The site on this glutaredoxin domain-containing protein posed an awkward chemical problem: small nonpolar side chains and stretches of backbone, much of it in loops, lay interspersed with polar and charged groups. A binder had to cover the greasy parts without stranding the polar ones away from water. The candidate was a nanobody (VHH).

Target sequence: MKKLVKFEQPGCTPCAMVSNYLKEELNVPHESVDVTVHPEFAAHYELASVPTVLLLEVAKQEDVIGEELGRSIKFNPEELDELVEKLRS

Starting nanobody: EVQLVESGGGLVQPGGSLRLSCAASGFTYDRYYESWVRQAPGKGLEWIGVIDDSNNTPYNPSLKSLVTISRDNSKNTLYLQMNSLRAEDTATYYCARIDIYDEDDGFHFTVIWGQGTTVTVSS

Here is the predicted structure of the unmutated complex.
Amino acid sequence: MKKLVKFEQPGCTPCAMVSNYLKEELNVPHESVDVTVHPEFAAHYELASVPTVLLLEVAKQEDVIGEELGRSIKFNPEELDELVEKLRS
Amino acid sequence: EVQLVESGGGLVQPGGSLRLSCAASGFTYDRYYESWVRQAPGKGLEWIGVIDDSNNTPYNPSLKSLVTISRDNSKNTLYLQMNSLRAEDTATYYCARIDIYDEDDGFHFTVIWGQGTTVTVSS
């Protein structure tokens, strides 16, 4: 199954802008994961910044480890639109 | 560059206690988070807990009764106290550090890992 996961940290205004865009403009759910708590996910996906949104193929809905289908870095509406189009295809 | 070195692992009896240390060397500027993570043989990484800028220490709920994270900034050392150890606590234990710096349109970070220290709980 496909899902969106947004990696974030406390006090990240651009992270909130991404969540607002996904919710208000694209009307899709997403999970949020704090990279300062979960360095293992940052290492697994080779993350270097937040916000980063991954489109994942996972075995179970609660999984955070899965196949990366796409990525959007920073607040980037064009990339977010593309991820959601892939989610819905 | 920052380097992390864990120590204090070894063989311990069930029900025993152990304190792990993570000594940081090198120099970073000021905003960082430190955490403990473990990996049991044949298993994935399991987070234990983190200590933030304000010394708040959120823990993995399944482990919170067994562990305490503390830090001695004068020694640049992170600690993990483990009590009432069980065979399933056998794992390699890693410390990790996330150094954060601001950018115009987000936050960049670097994750630094130690080499790990092995704890074996067996009679």

All structures and changes in binding described here came from computation, not from experiment. Residues are numbered sequentially along each chain, not by an antibody scheme. Each round was built on and compared with the parent, meaning the best design so far.

## Round 1: Asn55Gly

Binder Asn55, in CDR2, had no stable contact with the target. Replacing it with glycine left predicted binding about the same, and the parent was kept. Gly55 found no partner either, suggesting that this side chain had little to do with the interface.

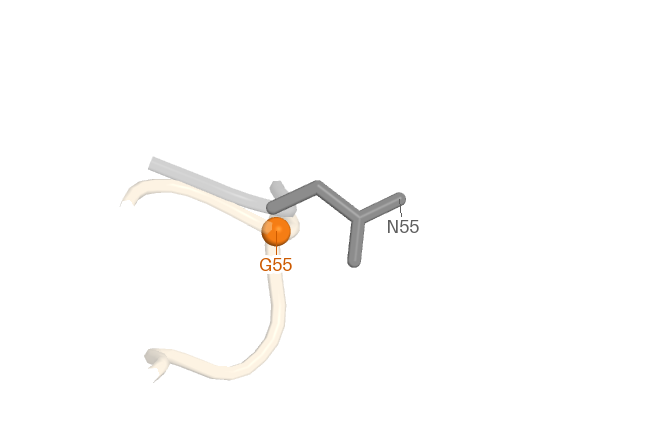
Asn55Gly is shown with the old side chain in gray and the new residue in orange; target residues, blue in other close-ups, are too distant to be drawn. The close-ups each come from a single predicted structure, whose polar contacts are dashed; the text goes by what most predictions agree on, which may be fewer bonds.

## Round 2: Asp105Gln + Phe109Gln

In the binder's CDR3, Asp105 formed a salt bridge with target Lys74. Phe109 lay against target Val35, Ala42, Leu47, Ala48 and Ser49, with a backbone-to-backbone hydrogen bond to Ala48. The calculation disfavored the pair, and it was dropped.

The variant could not be placed reliably on the target. A polar amide probably suited the greasy patch poorly, although losing the charge at 105 may also have mattered.

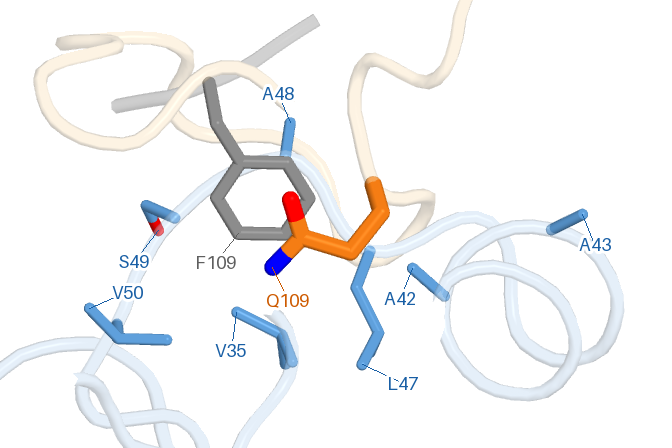
Phe109Gln is overlaid on the parent's pose, near target Val35, Ala42, Leu47 and Ala48.

## Round 3: Gly106Lys + Phe109Gly

Binder Gly106 only grazed target Pro14, Val50 and Pro51, while Phe109 covered the patch around target Val35 and Leu47. These substitutions were expected to hurt, so the parent stood.

No trustworthy binding geometry emerged. Removing the ring presumably left the patch uncovered, but any cost of the new lysine could not be separated out.

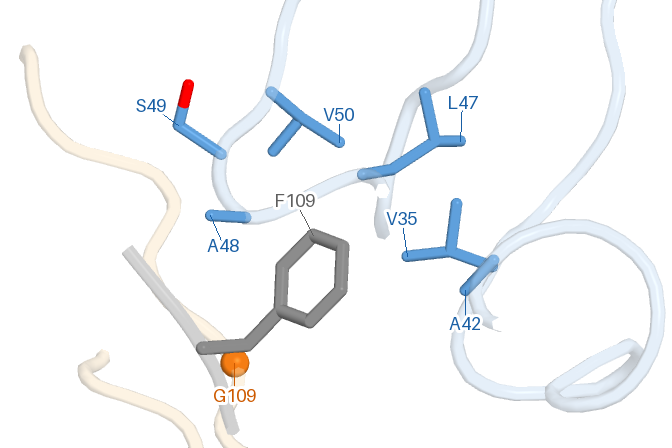
Phe109Gly is superimposed on the parent's pose, with target Val35, Ala42 and Leu47 through Val50.

## Round 4: Arg31Asn + Ser35Gly

These CDR1 residues made only glancing contacts, Arg31 with target Gln9 and Ser35 with target Pro39. The variant was disfavored by the calculation and set aside.

Its position on the target was uncertain, which such light contacts hardly explained. One possibility was that glycine loosened the binder strand carrying position 35.

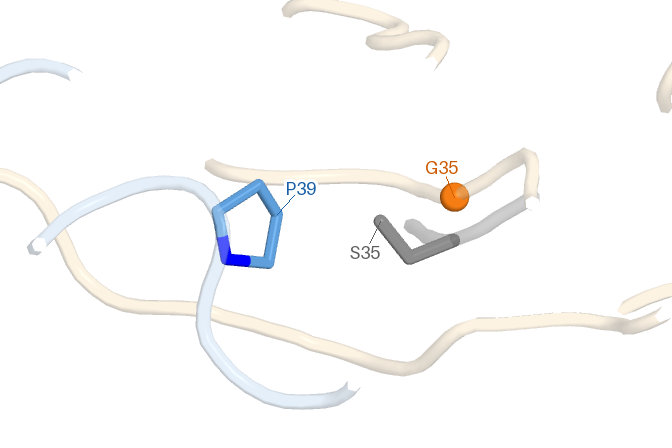
Ser35Gly appears beside target Pro39.

## Round 5: Tyr33Leu + Phe107Lys

Tyr33 in CDR1 rested on target Thr36. Phe107 in CDR3 met target Gln9, Gly11, Cys12 and Val50, and its backbone hydrogen-bonded to that of Val50. Changing both was expected to hurt, and neither substitution was kept.

The model gave no dependable pose. A flexible, charged lysine was plausibly a poor stand-in for a flat ring, though the binder had also lost its ring at 33.

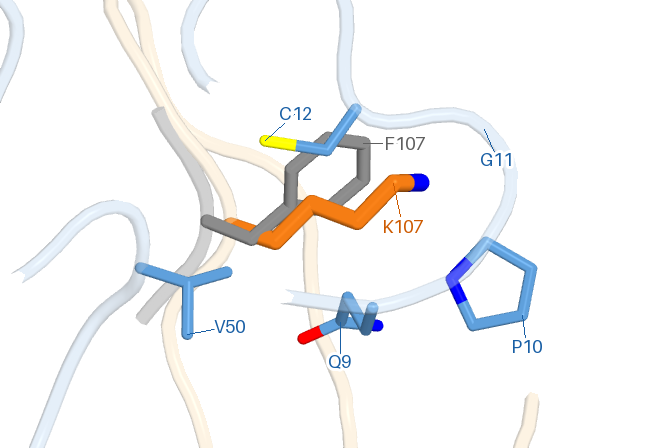
Phe107Lys is shown with target Gln9, Pro10, Gly11, Cys12 and Val50.

## Round 6: Asp102Pro + Phe109Leu

Asp102 in CDR3 had no lasting target contact, whereas Phe109 occupied the patch lined by target Val35, Ala42 and Leu47 through Ser49. The calculation favored this pair, which became the parent.

Leu109 kept the backbone bond to target Ala48 and nestled against Val35, Ala48, Ser49 and now Val50, giving up Ala42 and Leu47. Pro102 stayed unengaged. The salt bridge to target Lys74 passed from binder Asp105 to Glu103, and binder His108 eased off target Ser49. Leucine may have fitted better, or proline may have stiffened the loop usefully.

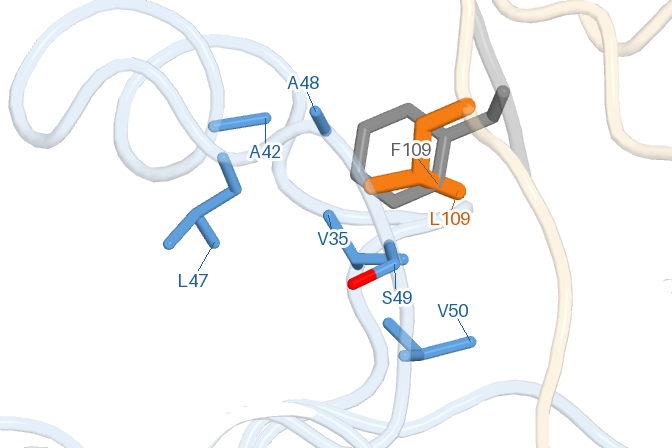
Phe109Leu is shown among target Val35, Ala42 and Leu47 through Val50.

## Round 7: Gly106Leu

Lacking a side chain, binder Gly106 merely brushed target Pro14, Val50 and Pro51. Leucine here was expected to help and was carried forward.

Leu106 pressed against target Ser49 and Lys74. Binder Glu103 lost its contact and salt bridge with Lys74, and His108 lost a hydrogen bond to the backbone of target Ala48. The added packing, perhaps along the hydrocarbon stem of the lysine, apparently outweighed those losses. Because this substitution came alone, the predicted gain belonged to it.

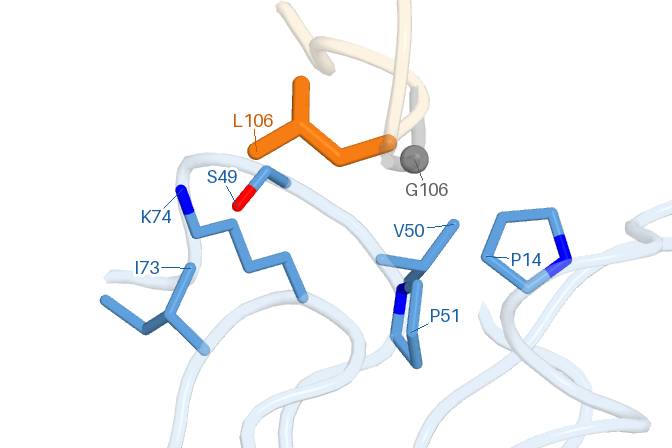
Gly106Leu is drawn with target Pro14, Ser49, Val50, Pro51, Ile73 and Lys74.

## Round 8: Tyr33Ser + Ile98Asn

Binder Tyr33 and Ile98, the latter near the start of CDR3, both leaned on target Thr36, and Ile98 also reached Pro39. The pair was strongly disfavored by the calculation and discarded.

The binder shifted on the target. Ser33 still met Thr36, but Asn98 only skimmed target Val35 and Thr36. Losing isoleucine's particular nonpolar shape likely weakened the seat against Pro39, with the smaller residue at 33 possibly contributing.

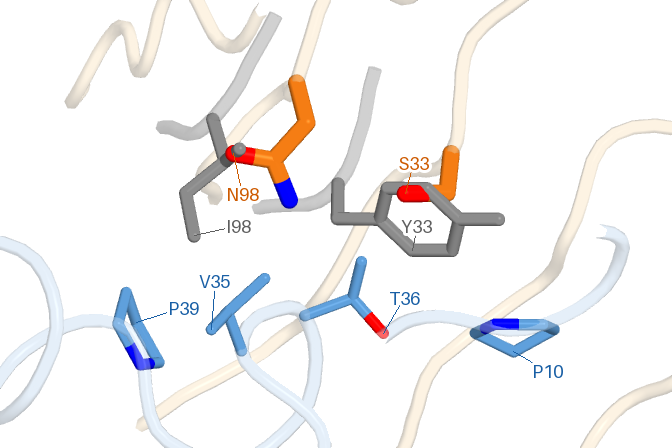
Ile98Asn and Tyr33Ser appear with target Pro10, Val35, Thr36 and Pro39.

## Round 9: Tyr29Ala + Phe107Tyr

Tyr29 in CDR1 had no consistent target contact. In this parent, binder Phe107 lay against target Gln9 and Cys12, with its backbone bond to Val50. The combination was favored by the calculation and became the parent.

Tyr107 preserved those interactions, added packing against target Val50 and hydrogen-bonded to the backbone of Gly11. Binder Ser35 also settled onto target Pro39. Adding a hydroxyl while keeping the ring was the likeliest explanation, although Ala29 was not tested separately.

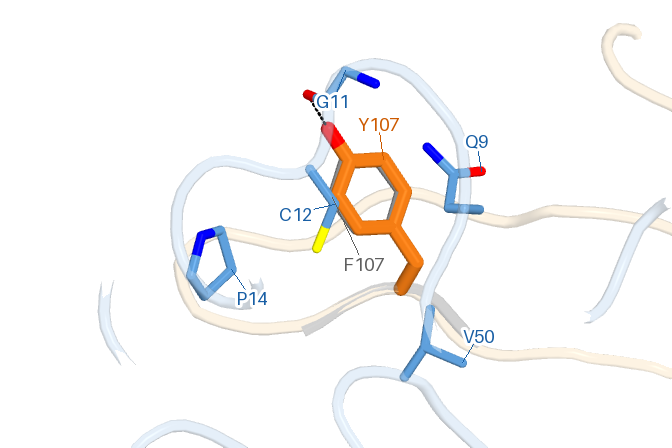
Phe107Tyr is shown beside target Gln9, Gly11, Cys12, Pro14 and Val50.

## Round 10: Arg31Asn + Ile98Leu

Binder Arg31 lightly touched target Gln9 and Pro10, and Ile98 now sat against target Val35 and Pro39. These substitutions were expected to hurt badly, so the parent remained.

Asn31 had no stable contact, while Leu98 kept the same partners. Binder Ala96 and Trp113 lost their packing against target Pro39, although binder Val37, Leu109 and Val111 picked up target Glu40, Leu47 and Ala42, respectively. Leucine's different branching may have disturbed the fit around Pro39. However, Arg31Asn had also appeared in disfavored round 4 and could have shared the blame.

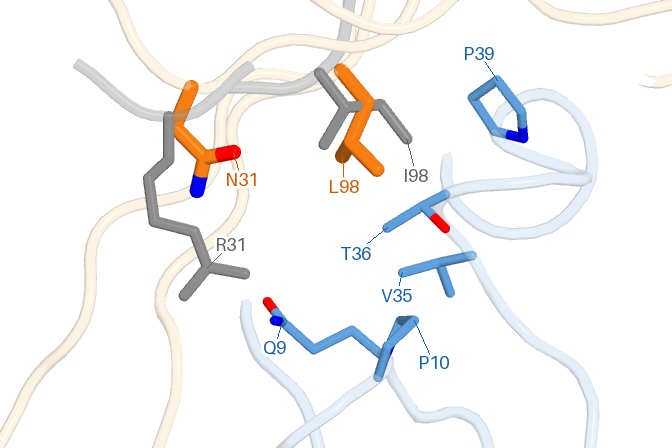
Ile98Leu and Arg31Asn are drawn with target Gln9, Pro10, Val35, Thr36 and Pro39.

## Round 11: Ala96Asn + Leu109Ile

In CDR3, Ala96 contacted target Pro39, and Leu109 contacted target Val35 and Ala48 through Val50. The calculation was essentially indifferent to the pair, which was not adopted.

Asn96 still met Pro39, and Ile109 traded Val35 for target Leu47 while keeping the Ala48 backbone bond. Binder Asp105 gained a backbone bond with target Phe75, and Tyr107 reached target Pro14. Meanwhile, binder Ser35, Trp47 and Val50 lost packing against target Pro39, His38 and Val37, respectively. Gains and losses seemingly balanced.

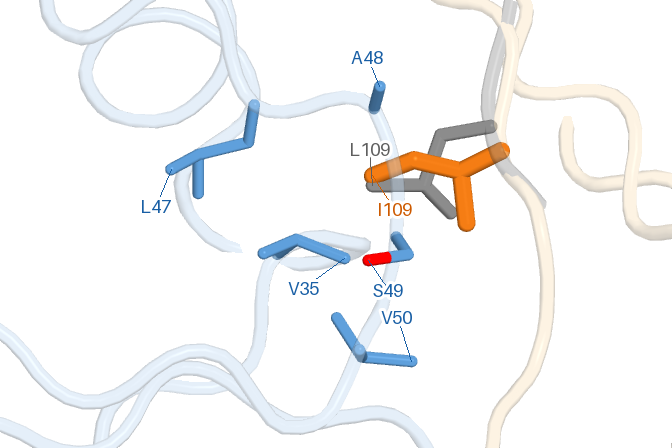
Leu109Ile is shown with target Val35 and Leu47 through Val50.

## Round 12: Tyr33Trp + Tyr107Pro

Binder Tyr33 rested on target Thr36. Tyr107 covered target Gln9, Cys12 and Val50 and hydrogen-bonded to the backbones of Gly11 and Val50. The calculation heavily disfavored this variant, and it went no further.

No reliable complex was predicted. Proline lacks both an aromatic ring and a backbone NH, so it could have disrupted packing and backbone pairing together. Tryptophan's bulk at 33 was another possible cost.

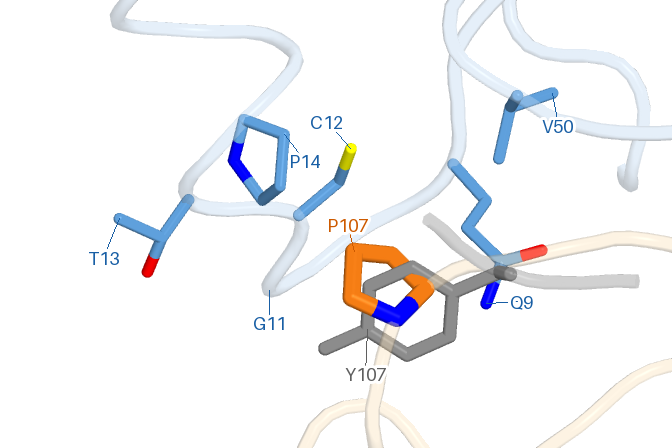
Tyr107Pro appears near target Gln9, Gly11 through Pro14, and Val50.

## Round 13: Tyr107Ile + Leu109Tyr

Binder Tyr107 and Leu109 paired with the backbones of target Val50 and Ala48, their side chains lying by target Cys12 and Val35, respectively. Exchanging their aromatic and aliphatic characters was expected to hurt severely, and the parent was retained.

The binding pose was left unresolved. Isoleucine probably could not replace the flat ring at 107. Since phenylalanine had been accommodated at 109, any trouble there may have come from burying tyrosine's hydroxyl.

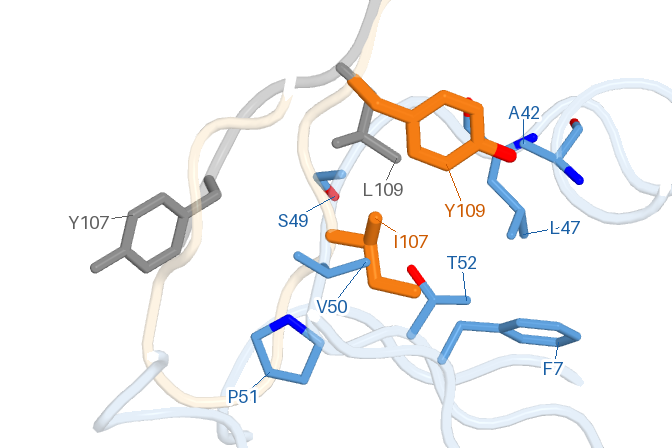
Tyr107Ile + Leu109Tyr is overlaid on the parent's pose, with target Phe7, Ala42, Leu47 and Ser49 through Thr52.

## Round 14: Pro58Glu + His108Arg

Pro58 in CDR2 had no persistent target contact, and His108 in CDR3 only grazed target Ala48 and Ser49. Together the substitutions were expected to help, and both entered the parent.

Arg108 brushed the same residues, and Glu58 just reached target Val37. Framework Trp47 gained a hydrogen bond to the backbone of that valine while losing packing against target His38. The new side chains' contacts did not explain the result, so the effect may have been indirect.

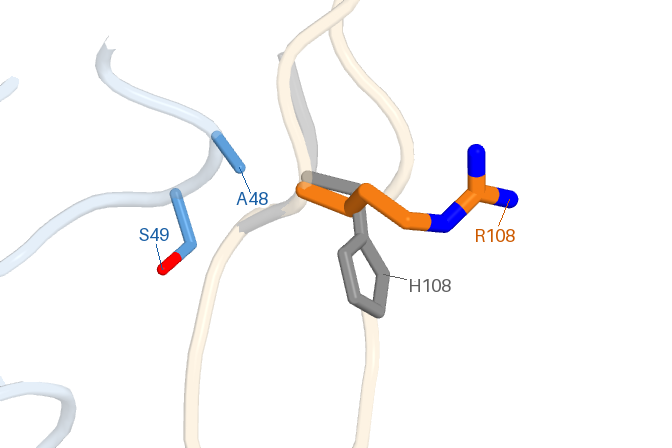
His108Arg is shown next to target Ala48 and Ser49.

## Round 15: Asp53Ser + Thr57Ile

Neither of these CDR2 residues engaged the target steadily. Predicted binding hardly moved, and the parent stayed. Ser53 and Ile57 were likewise unengaged, presumably lying too far from the interface to matter.

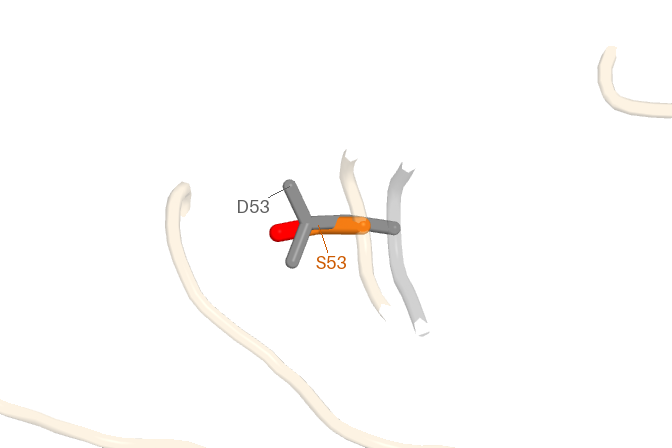
Asp53Ser is shown with no target residue near enough to draw.

## Round 16: Ile100Val

Ile100 in CDR3 made marginal contact with target Gln9 and Thr36. Shortening it to valine was about neutral in the calculation and was not carried forward.

Val100 skimmed only Gln9. Binder Tyr107 regained its hydrogen bond to target Gly11, which the parent's model lacked, while binder Val50 came off target Val37. The missing carbon had apparently contributed little.

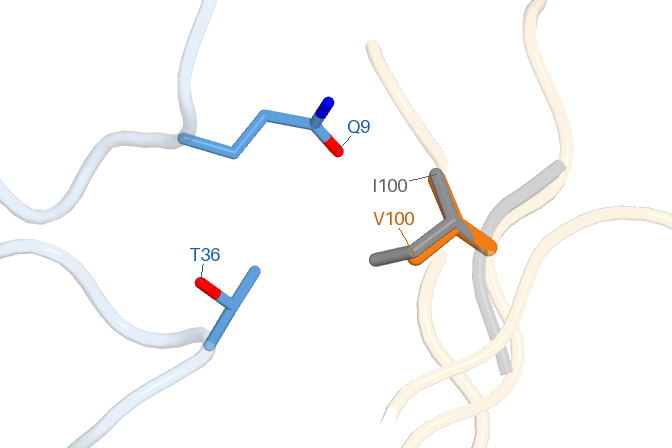
Ile100Val is drawn with target Gln9 and Thr36.

## The resulting design

The best design was the parent from round 14, carrying Tyr29Ala + Pro58Glu + Asp102Pro + Gly106Leu + Phe107Tyr + His108Arg + Phe109Leu. The calculation strongly favored it over the start and modelled its interface with confidence.

Final nanobody: EVQLVESGGGLVQPGGSLRLSCAASGFTADRYYESWVRQAPGKGLEWIGVIDDSNNTEYNPSLKSLVTISRDNSKNTLYLQMNSLRAEDTATYYCARIDIYPEDDLYRLTVIWGQGTTVTVSS

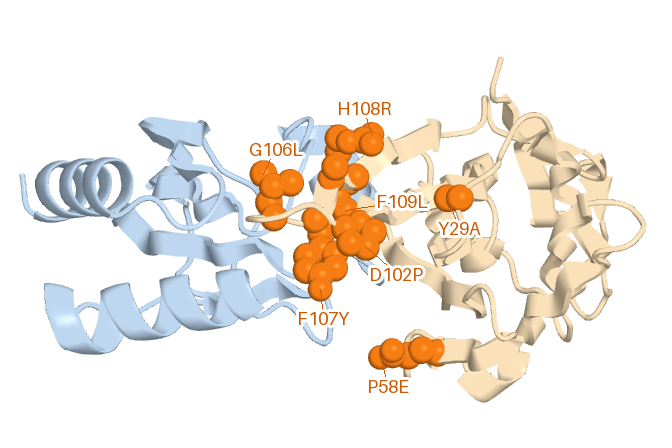
The final complex is shown with the target in pale blue, the binder in pale orange and side chains that differ from the start as orange spheres.

## What this target wanted

The predictions favored a CDR3 whose backbone at 107 and 109 paired with target Val50 and Ala48. They preferred an aromatic ring at 107, with tyrosine in the best design, and a branched aliphatic residue such as leucine or isoleucine at 109. Leucine at 106, against target Ser49 and Lys74, was the only gain traced to a single substitution, and a salt bridge to Lys74 appeared dispensable.

The other main contact area spanned target Val35 to Ala43. There the favored design kept binder Ile98, Ala96, Ser35 and Trp113 around target Pro39, Tyr33 on target Thr36, Trp47 and Val50 on target Val37, and Leu45 on target Glu40.

The predictions argued against glutamine, glycine or tyrosine at 109, lysine, proline or isoleucine at 107, and the replacements tried for binder Arg31, Tyr33, Ser35 and Ile98. All of those warnings came from paired substitutions, so none fixed the blame on one residue. Taken together, they favored preserving the backbone pairing and matching each patch with a side chain of suitable shape as well as polarity.